Side-chain substitutions in a minibinder against a bacterial ERCC4 domain-containing protein

The target was a bacterial ERCC4 domain-containing protein, modelled with this sequence: MMNEPVDMVTLVRDLPSRPRGRACIVLTHEYGGQKEWAAELGRQTRSEHIDLLELFTQEKTLGDKVVQFLVPKLFDFLESRSQAPVLIVSGMEFLKATWTGQSNAVKQFASRIQTWNKNPCLLFVLQYDKILATYDFGKRHQYTYIVDQRETLAP

The starting minibinder had this sequence: MRERLERLAKKGEGVNDPEAVWTLNFMQILMVQIEELEGLIAEEGSKLQKKYEKEELAEYRAFLSHLMDRYDRMVDEIKAQ

Computed backbone of the complex, before any changes:
Amino acid sequence: MMNEPVDMVTLVRDLPSRPRGRACIVLTHEYGGQKEWAAELGRQTRSEHIDLLELFTQEKTLGDKVVQFLVPKLFDFLESRSQAPVLIVSGMEFLKATWTGQSNAVKQFASRIQTWNKNPCLLFVLQYDKILATYDFGKRHQYTYIVDQRETLAP
Amino acid sequence: MRERLERLAKKGEGVNDPEAVWTLNFMQILMVQIEELEGLIAEEGSKLQKKYEKEELAEYRAFLSHLMDRYDRMVDEIKAQ
Repeated sequence: MMNEPVDMVTLVRDLPSRPRGRACIVLTHEYGGQKEWAAELGRQTRSEHIDLLELFTQEKTLGDKVVQFLVPKLFDFLESRSQAPVLIVSGMEFLKATWTGQSNAVKQFASRIQTWNKNPCLLFVLQYDKILATYDFGKRHQYTYIVDQRETLAP
Repeated sequence: MRERLERLAKKGEGVNDPEAVWTLNFMQILMVQIEELEGLIAEEGSKLQKKYEKEELAEYRAFLSHLMDRYDRMVDEIKAQ
């Protein structure tokens, strides 16, 4: 209400200049359209975009390995996947749904976001999740780790 | 597609292989997500939003179909041992 909307193009372009806090989450509230929104942001920022559901569906050998994709494997995969300065990731909901049986997995994901200092920088476009929205990303670093899409300027 | 999932779950009764058990559980989660998305598409909404939802549904169905084929093969192989 009192805060200025977040300019997502500027935020994405700034990520590679950070020595730490090189990952960020955008929480969305509408069903559908996440892939398309992420792709347009990628186009405007010259970032690479992947949609994980689309990718796992199209690459059958990757799809066969889906049971291995807990949080650590996911980040290892993303690190190896792209040479772009920023990789924008959508389509994670199918994987994240399996994490509810692992009560700390969402917090582990948030911790990996908080501590990401590698290449590529990562931007995750995710459906709203209360655990993520209330996670304490720490006050010491003062980087933006999480943004509500409703508080963004349209790309 | 629910009917095929139920047949596969019955076929795999007694199979304790960890990967097979995990695969079946993942298939069940995906089926719930598919059913939820089908419900959203049935509601009033804009043409563009429904187009996106239908495209996403198609991808979920393709992925689930792939996993069902894989699970079927796993159960066959385990029972052949």

Every structure and binding outcome described here was computed, not measured.

The first step applied F26Y+Y52I to the starting design, the initial baseline. F26, on binder helix 2, lay against target V66, F94 and T98, while Y52, on helix 3, touched target G33 and E36. The predicted effect on binding was a large impairment. The variant could not be placed reliably on the target, so there were no new contacts to interpret. A hydroxyl in a largely nonpolar site or the loss of a broad ring could each have been responsible.

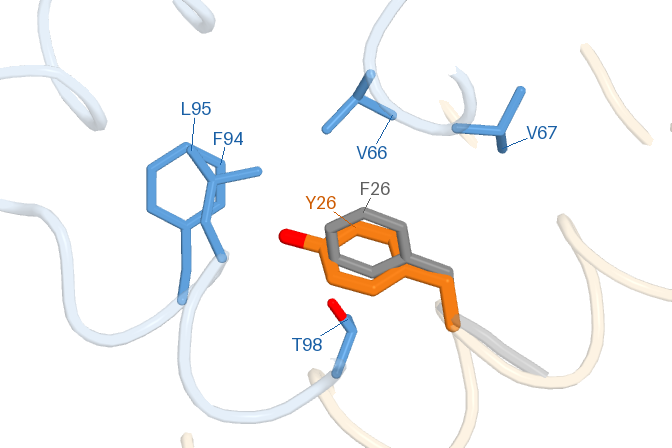
F26Y is overlaid on the earlier design's pose, with the old side chain gray, the new one orange and target V66, V67, F94, L95 and T98 blue. Each close-up shows one of several predicted models, with close polar atoms joined by dashes; some don't hold up in repeat predictions, and the text doesn't count them.

The second step was R70H, on helix 3, where the arginine formed a salt bridge with target D64. One would expect this variant to bind far more weakly than the baseline. Again, no dependable binding geometry emerged. Histidine is shorter than arginine and usually uncharged, so it was probably a poor partner for the aspartate.

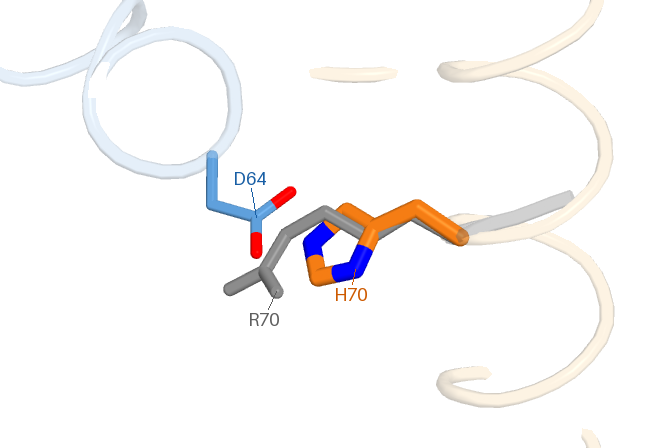
R70H is overlaid on the earlier design's pose beside target D64.

The third step, I29N, replaced a helix 2 isoleucine that rested on target A97 and T98. What it did to predicted binding was strengthen it greatly, and the variant became the baseline. N29 touched target A97 and T100, hydrogen bonding to T100 and to the backbone of A97. Binder F26, L30 and E53 also gained contacts with target A97, F94 and Y31, respectively. A target helix gives way to a loop here, and because helix ends expose backbone polar groups, a short amide probably suited the site better than a hydrocarbon.

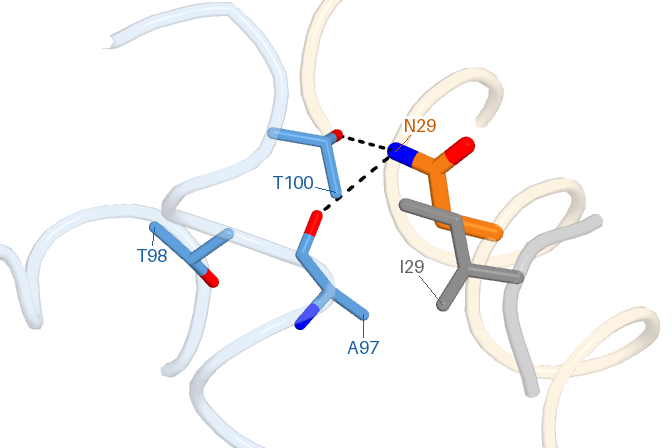
I29N is shown with target A97, T98 and T100.

The fourth step was F26V+E56D. Binder F26 now contacted target V66, V67, A97 and T98, whereas E56, on helix 3, only grazed target G32 and L53. A large impairment was predicted, and the pair was dropped. V26 reached only target V66 and T98, and D56 remained marginal. Binder Q49 gained contact with target G32, but N29 and E53 lost their packing against target T100 and Y31. Valine was probably too small to replace the ring, although the two substitutions were not separated.

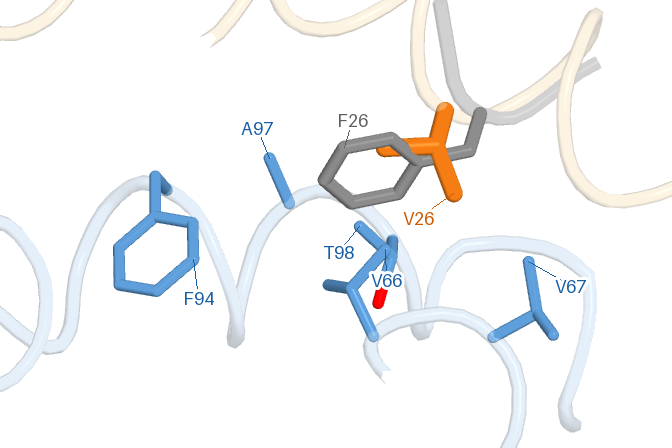
F26V is shown with target V66, V67, F94, A97 and T98.

The fifth step, N29M, replaced the asparagine that hydrogen bonded to target A97 and T100. Compared with the baseline, this variant was expected to bind much more weakly. M29 lay on target A97 and T98 as isoleucine had, without either hydrogen bond. Binder W22 picked up target T98, but F26 lost target A97 and L30 lost target F94. Two nonpolar residues had now fared poorly against asparagine, suggesting that its polar group was what mattered.

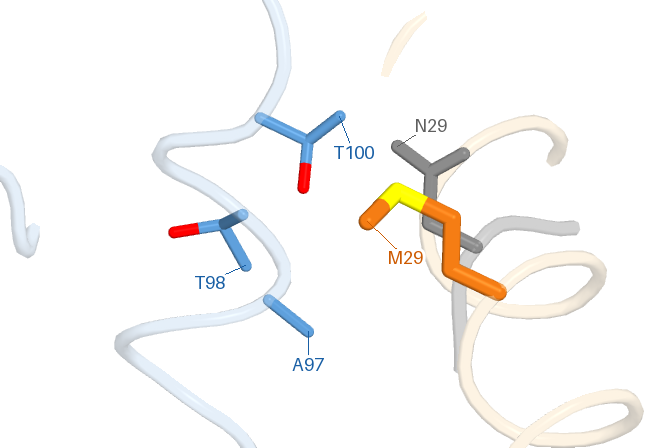
N29M is shown with target A97, T98 and T100.

The sixth step was Q33S+Q49T. Q33, on helix 2, hydrogen bonded to the backbone of target E93, while Q49, on helix 3, bonded to the backbone of target Y31 and touched E30. What the pair did to computed binding was weaken it severely. The model gave no trustworthy arrangement of the complex. The shorter side chains may have failed to reach the target, but neither could be blamed individually.

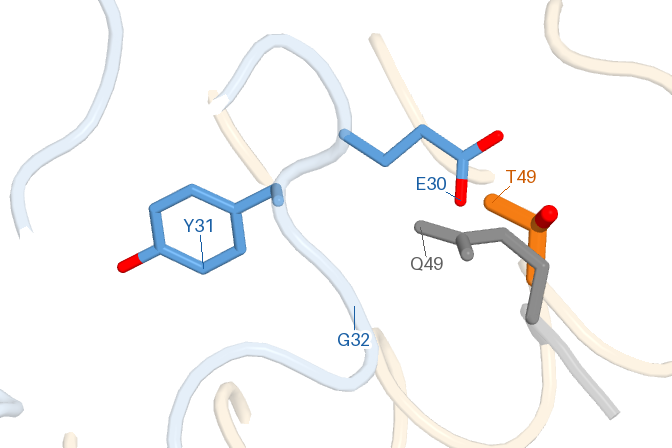
Q49T is shown with target E30, Y31 and G32.

The seventh step, Y52K+E53L, changed neighbours on helix 3. Binder Y52 covered target G32, G33 and E36, and binder E53 leaned on target Y31. The prediction was an impairment, so the baseline stood. The new leucine kept the Y31 contact, but K52 only skimmed the two glycines. Binder F26 and N29 also lost hold of target A97, while F26 gained target L95 and Q33 gained A97. Glycines leave the backbone open to a flat ring, so losing the tyrosine was the more plausible cause.

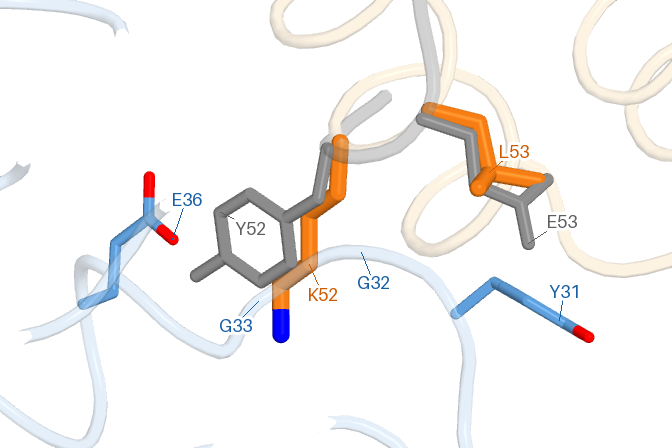
Y52K+E53L is shown with target Y31, G32, G33 and E36.

The eighth step, Q33M, removed the amide that bonded to the backbone of target E93. One would expect the variant to bind about as tightly as the baseline, and it was not carried forward. M33 settled against target A97 instead. Either the new packing offset the lost hydrogen bond, or that bond had contributed little.

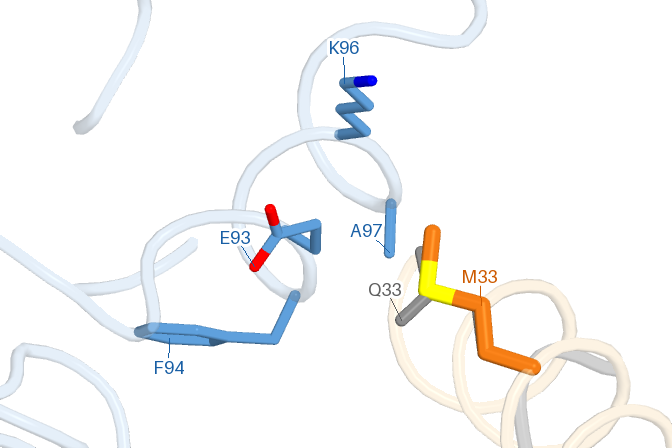
Q33M is shown with target E93, F94, K96 and A97.

The ninth step was E59R, on helix 3. The glutamate touched target L53 and E54 and formed a salt bridge with target K35, but also sat near the negative charges of target D51 and E54. What the charge reversal did to predicted binding was strengthen it, and R59 joined the baseline. Arginine kept the same packing partners, although it now faced a like charge in K35. Relief from two acidic neighbours probably outweighed the lost salt bridge.

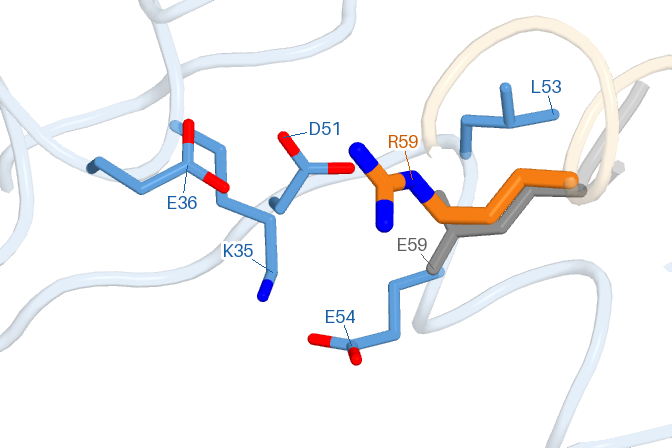
E59R is shown with target K35, D51, L53 and E54.

The tenth step was E53M+R59L. In this baseline, binder E53 only brushed target Y31 and G32, and R59 lay on target L53 and E54, close to K35. An improvement was predicted, and both substitutions were carried forward. M53 packed against target Y31, and L59 against target L53, E54 and T57. Binder Q49 gained hydrogen bonds to target E30 and the G32 backbone. In exchange, target Y31 lost contact with binder L37 and its hydrogen bond with binder Y60, and binder F63 parted from target L53. Leucine plausibly avoided repulsion in a patch of mixed charge while methionine offered the tyrosine a nonpolar surface, but their shares of the gain were unresolved.

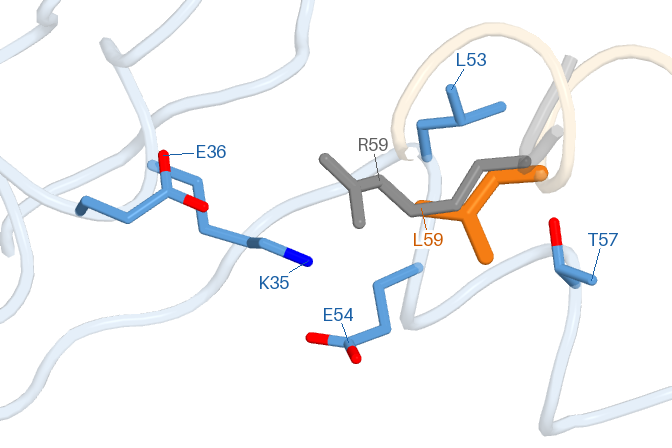
R59L is shown with target K35, L53, E54 and T57.

The eleventh step, F26M, replaced the ring resting on target V66, A97 and T98. The variant was expected to bind about as tightly as the baseline, which kept F26. Methionine preserved those contacts and added target V67, while binder L30, F63 and L67 gained target A97, L53 and V66, respectively. The site apparently needed nonpolar bulk more than aromaticity.

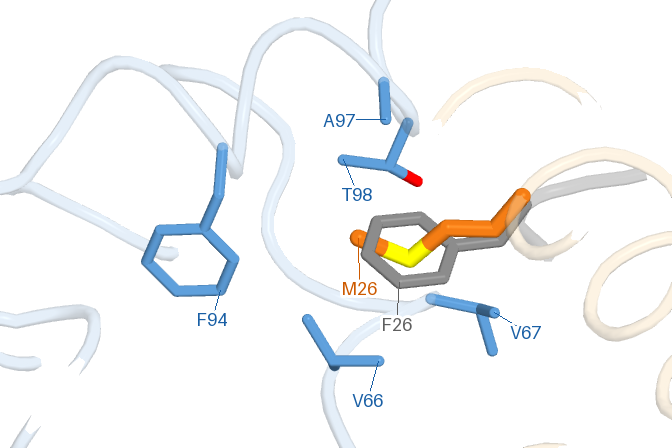
F26M is shown with target V66, V67, F94, A97 and T98.

The twelfth step, R70K, returned to the arginine paired with target D64. What it did to modelled binding was leave it essentially as it was, and R70 stayed. K70 touched D64 and hydrogen bonded to its backbone, without the salt bridge. Set beside the histidine result, this suggested that a long, positive side chain mattered more than the exact pairing.

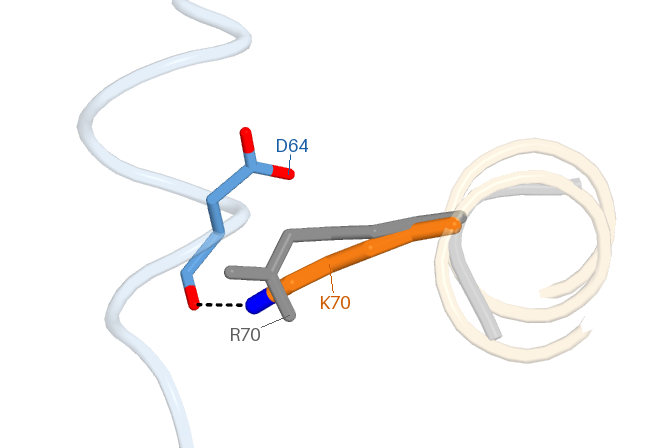
R70K is shown with target D64.

The thirteenth step was E19K+F26S, both on helix 2. E19 scarcely reached target D64, whereas F26 sat against target V66, A97 and T98. The computed outcome was an impairment, and neither substitution was kept. K19 grazed target Q68, and S26 retained only T98. Binder W22 gained target L70 and a hydrogen bond to the T98 backbone, and F63 regained target L53. These additions probably could not repay the lost bulk at position 26, although a cost from K19 was not excluded.

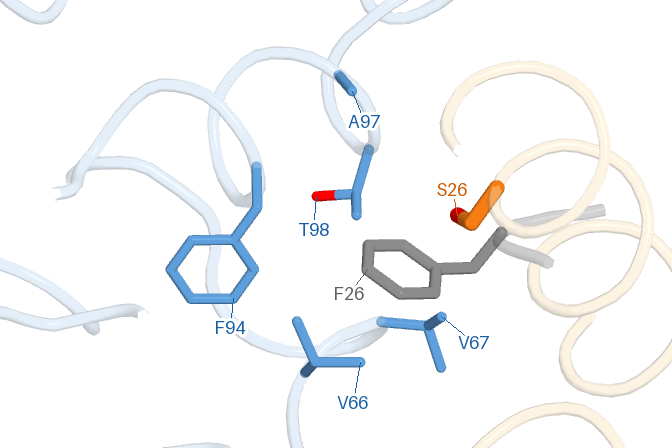
F26S is shown with target V66, V67, F94, A97 and T98.

The fourteenth step was L40V+E56N. L40, on helix 2, contacted target Y31, and binder E56 lay at the fringe of target Y31 and L53. One would expect this variant to bind about as well as the baseline, which was retained. V40 still reached Y31 and N56 remained peripheral, which probably explained the tolerance.

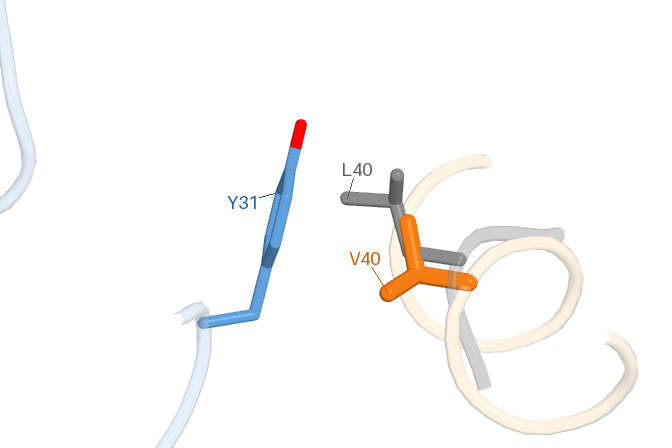
L40V is shown with target Y31.

The fifteenth step was R61K+R70K, both on helix 3. R61 had no lasting contact with the target, and R70 formed its salt bridge with target D64. The pair left predicted binding much as it was and was not adopted. K61 likewise found no steady partner, K70 again bonded to the D64 backbone, and binder L67 gained target V66. Keeping length and charge seemed sufficient, as it had with R70K alone.

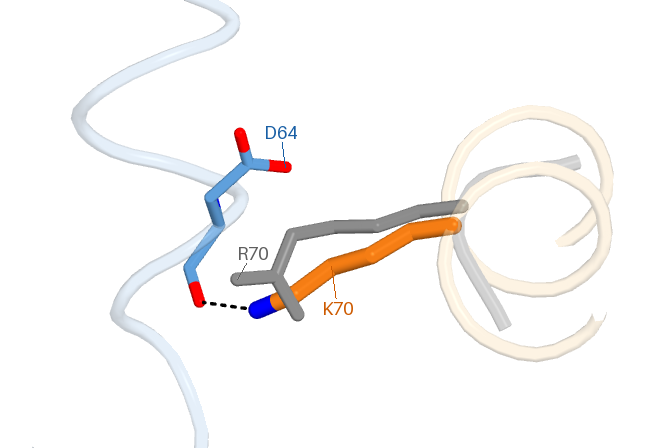
The R70K substitution is shown beside target D64.

The sixteenth step, Q49Y, replaced a glutamine that touched target E30 and G32 and hydrogen bonded to both. The prediction was a wash, and Q49 remained. Y49 lay against target G32 and G33, where ring packing may have made up for the missing hydrogen bonds.

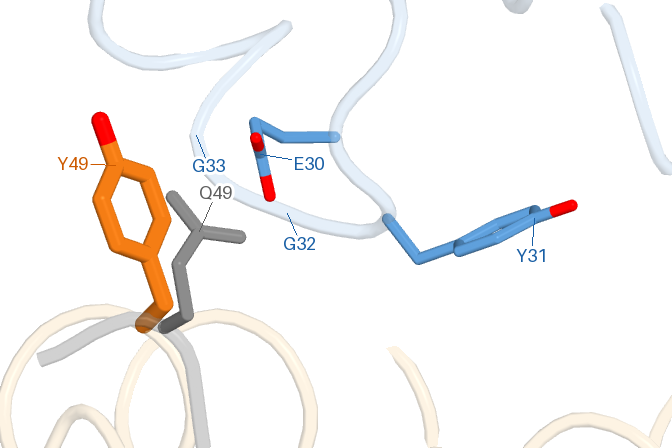
Q49Y is shown with target E30, Y31, G32 and G33.

The best design of the series was therefore the baseline from the tenth step. It carried I29N+E53M+E59L relative to the starting design and was predicted to bind far better, with a confidently modelled interface.

Its sequence was: MRERLERLAKKGEGVNDPEAVWTLNFMQNLMVQIEELEGLIAEEGSKLQKKYMKEELALYRAFLSHLMDRYDRMVDEIKAQ

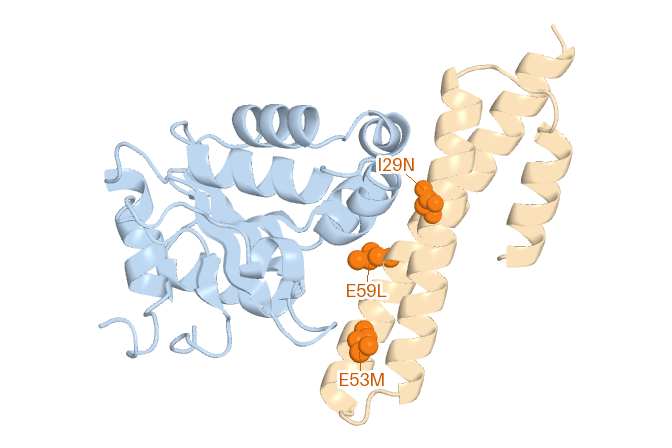
The final complex is shown with the target pale blue, the binder pale orange and the side chains that differ from the start as orange spheres.

Taken together, the predictions favored a binder that combined nonpolar packing with a few well-placed polar groups. On helix 2, they favored phenylalanine or methionine at position 26, against target V66, A97 and T98, and asparagine at 29, bonding to the backbone of target A97. On helix 3, they favored arginine or lysine at 70, facing target D64. Paired substitutions also supported tyrosine at 52 over target G32 and G33, and methionine at 53 on target Y31 together with leucine at 59 on target L53, E54 and T57. Binder W22, L30, Y60 and F63 covered the nonpolar surface formed by target L53, F56, V66, V67 and F94, and binder H66 met target K60 and D64, but none of these was varied.

The predictions argued against isoleucine or methionine at binder position 29, glutamate at 59 and histidine at 70. With less certainty, because the substitutions came in pairs, they disfavored small residues or tyrosine at 26, loss of the ring at 52, and shortening 33 and 49 together. They left room for methionine at 33, valine at 40, tyrosine at 49, asparagine at 56 and lysine at 61.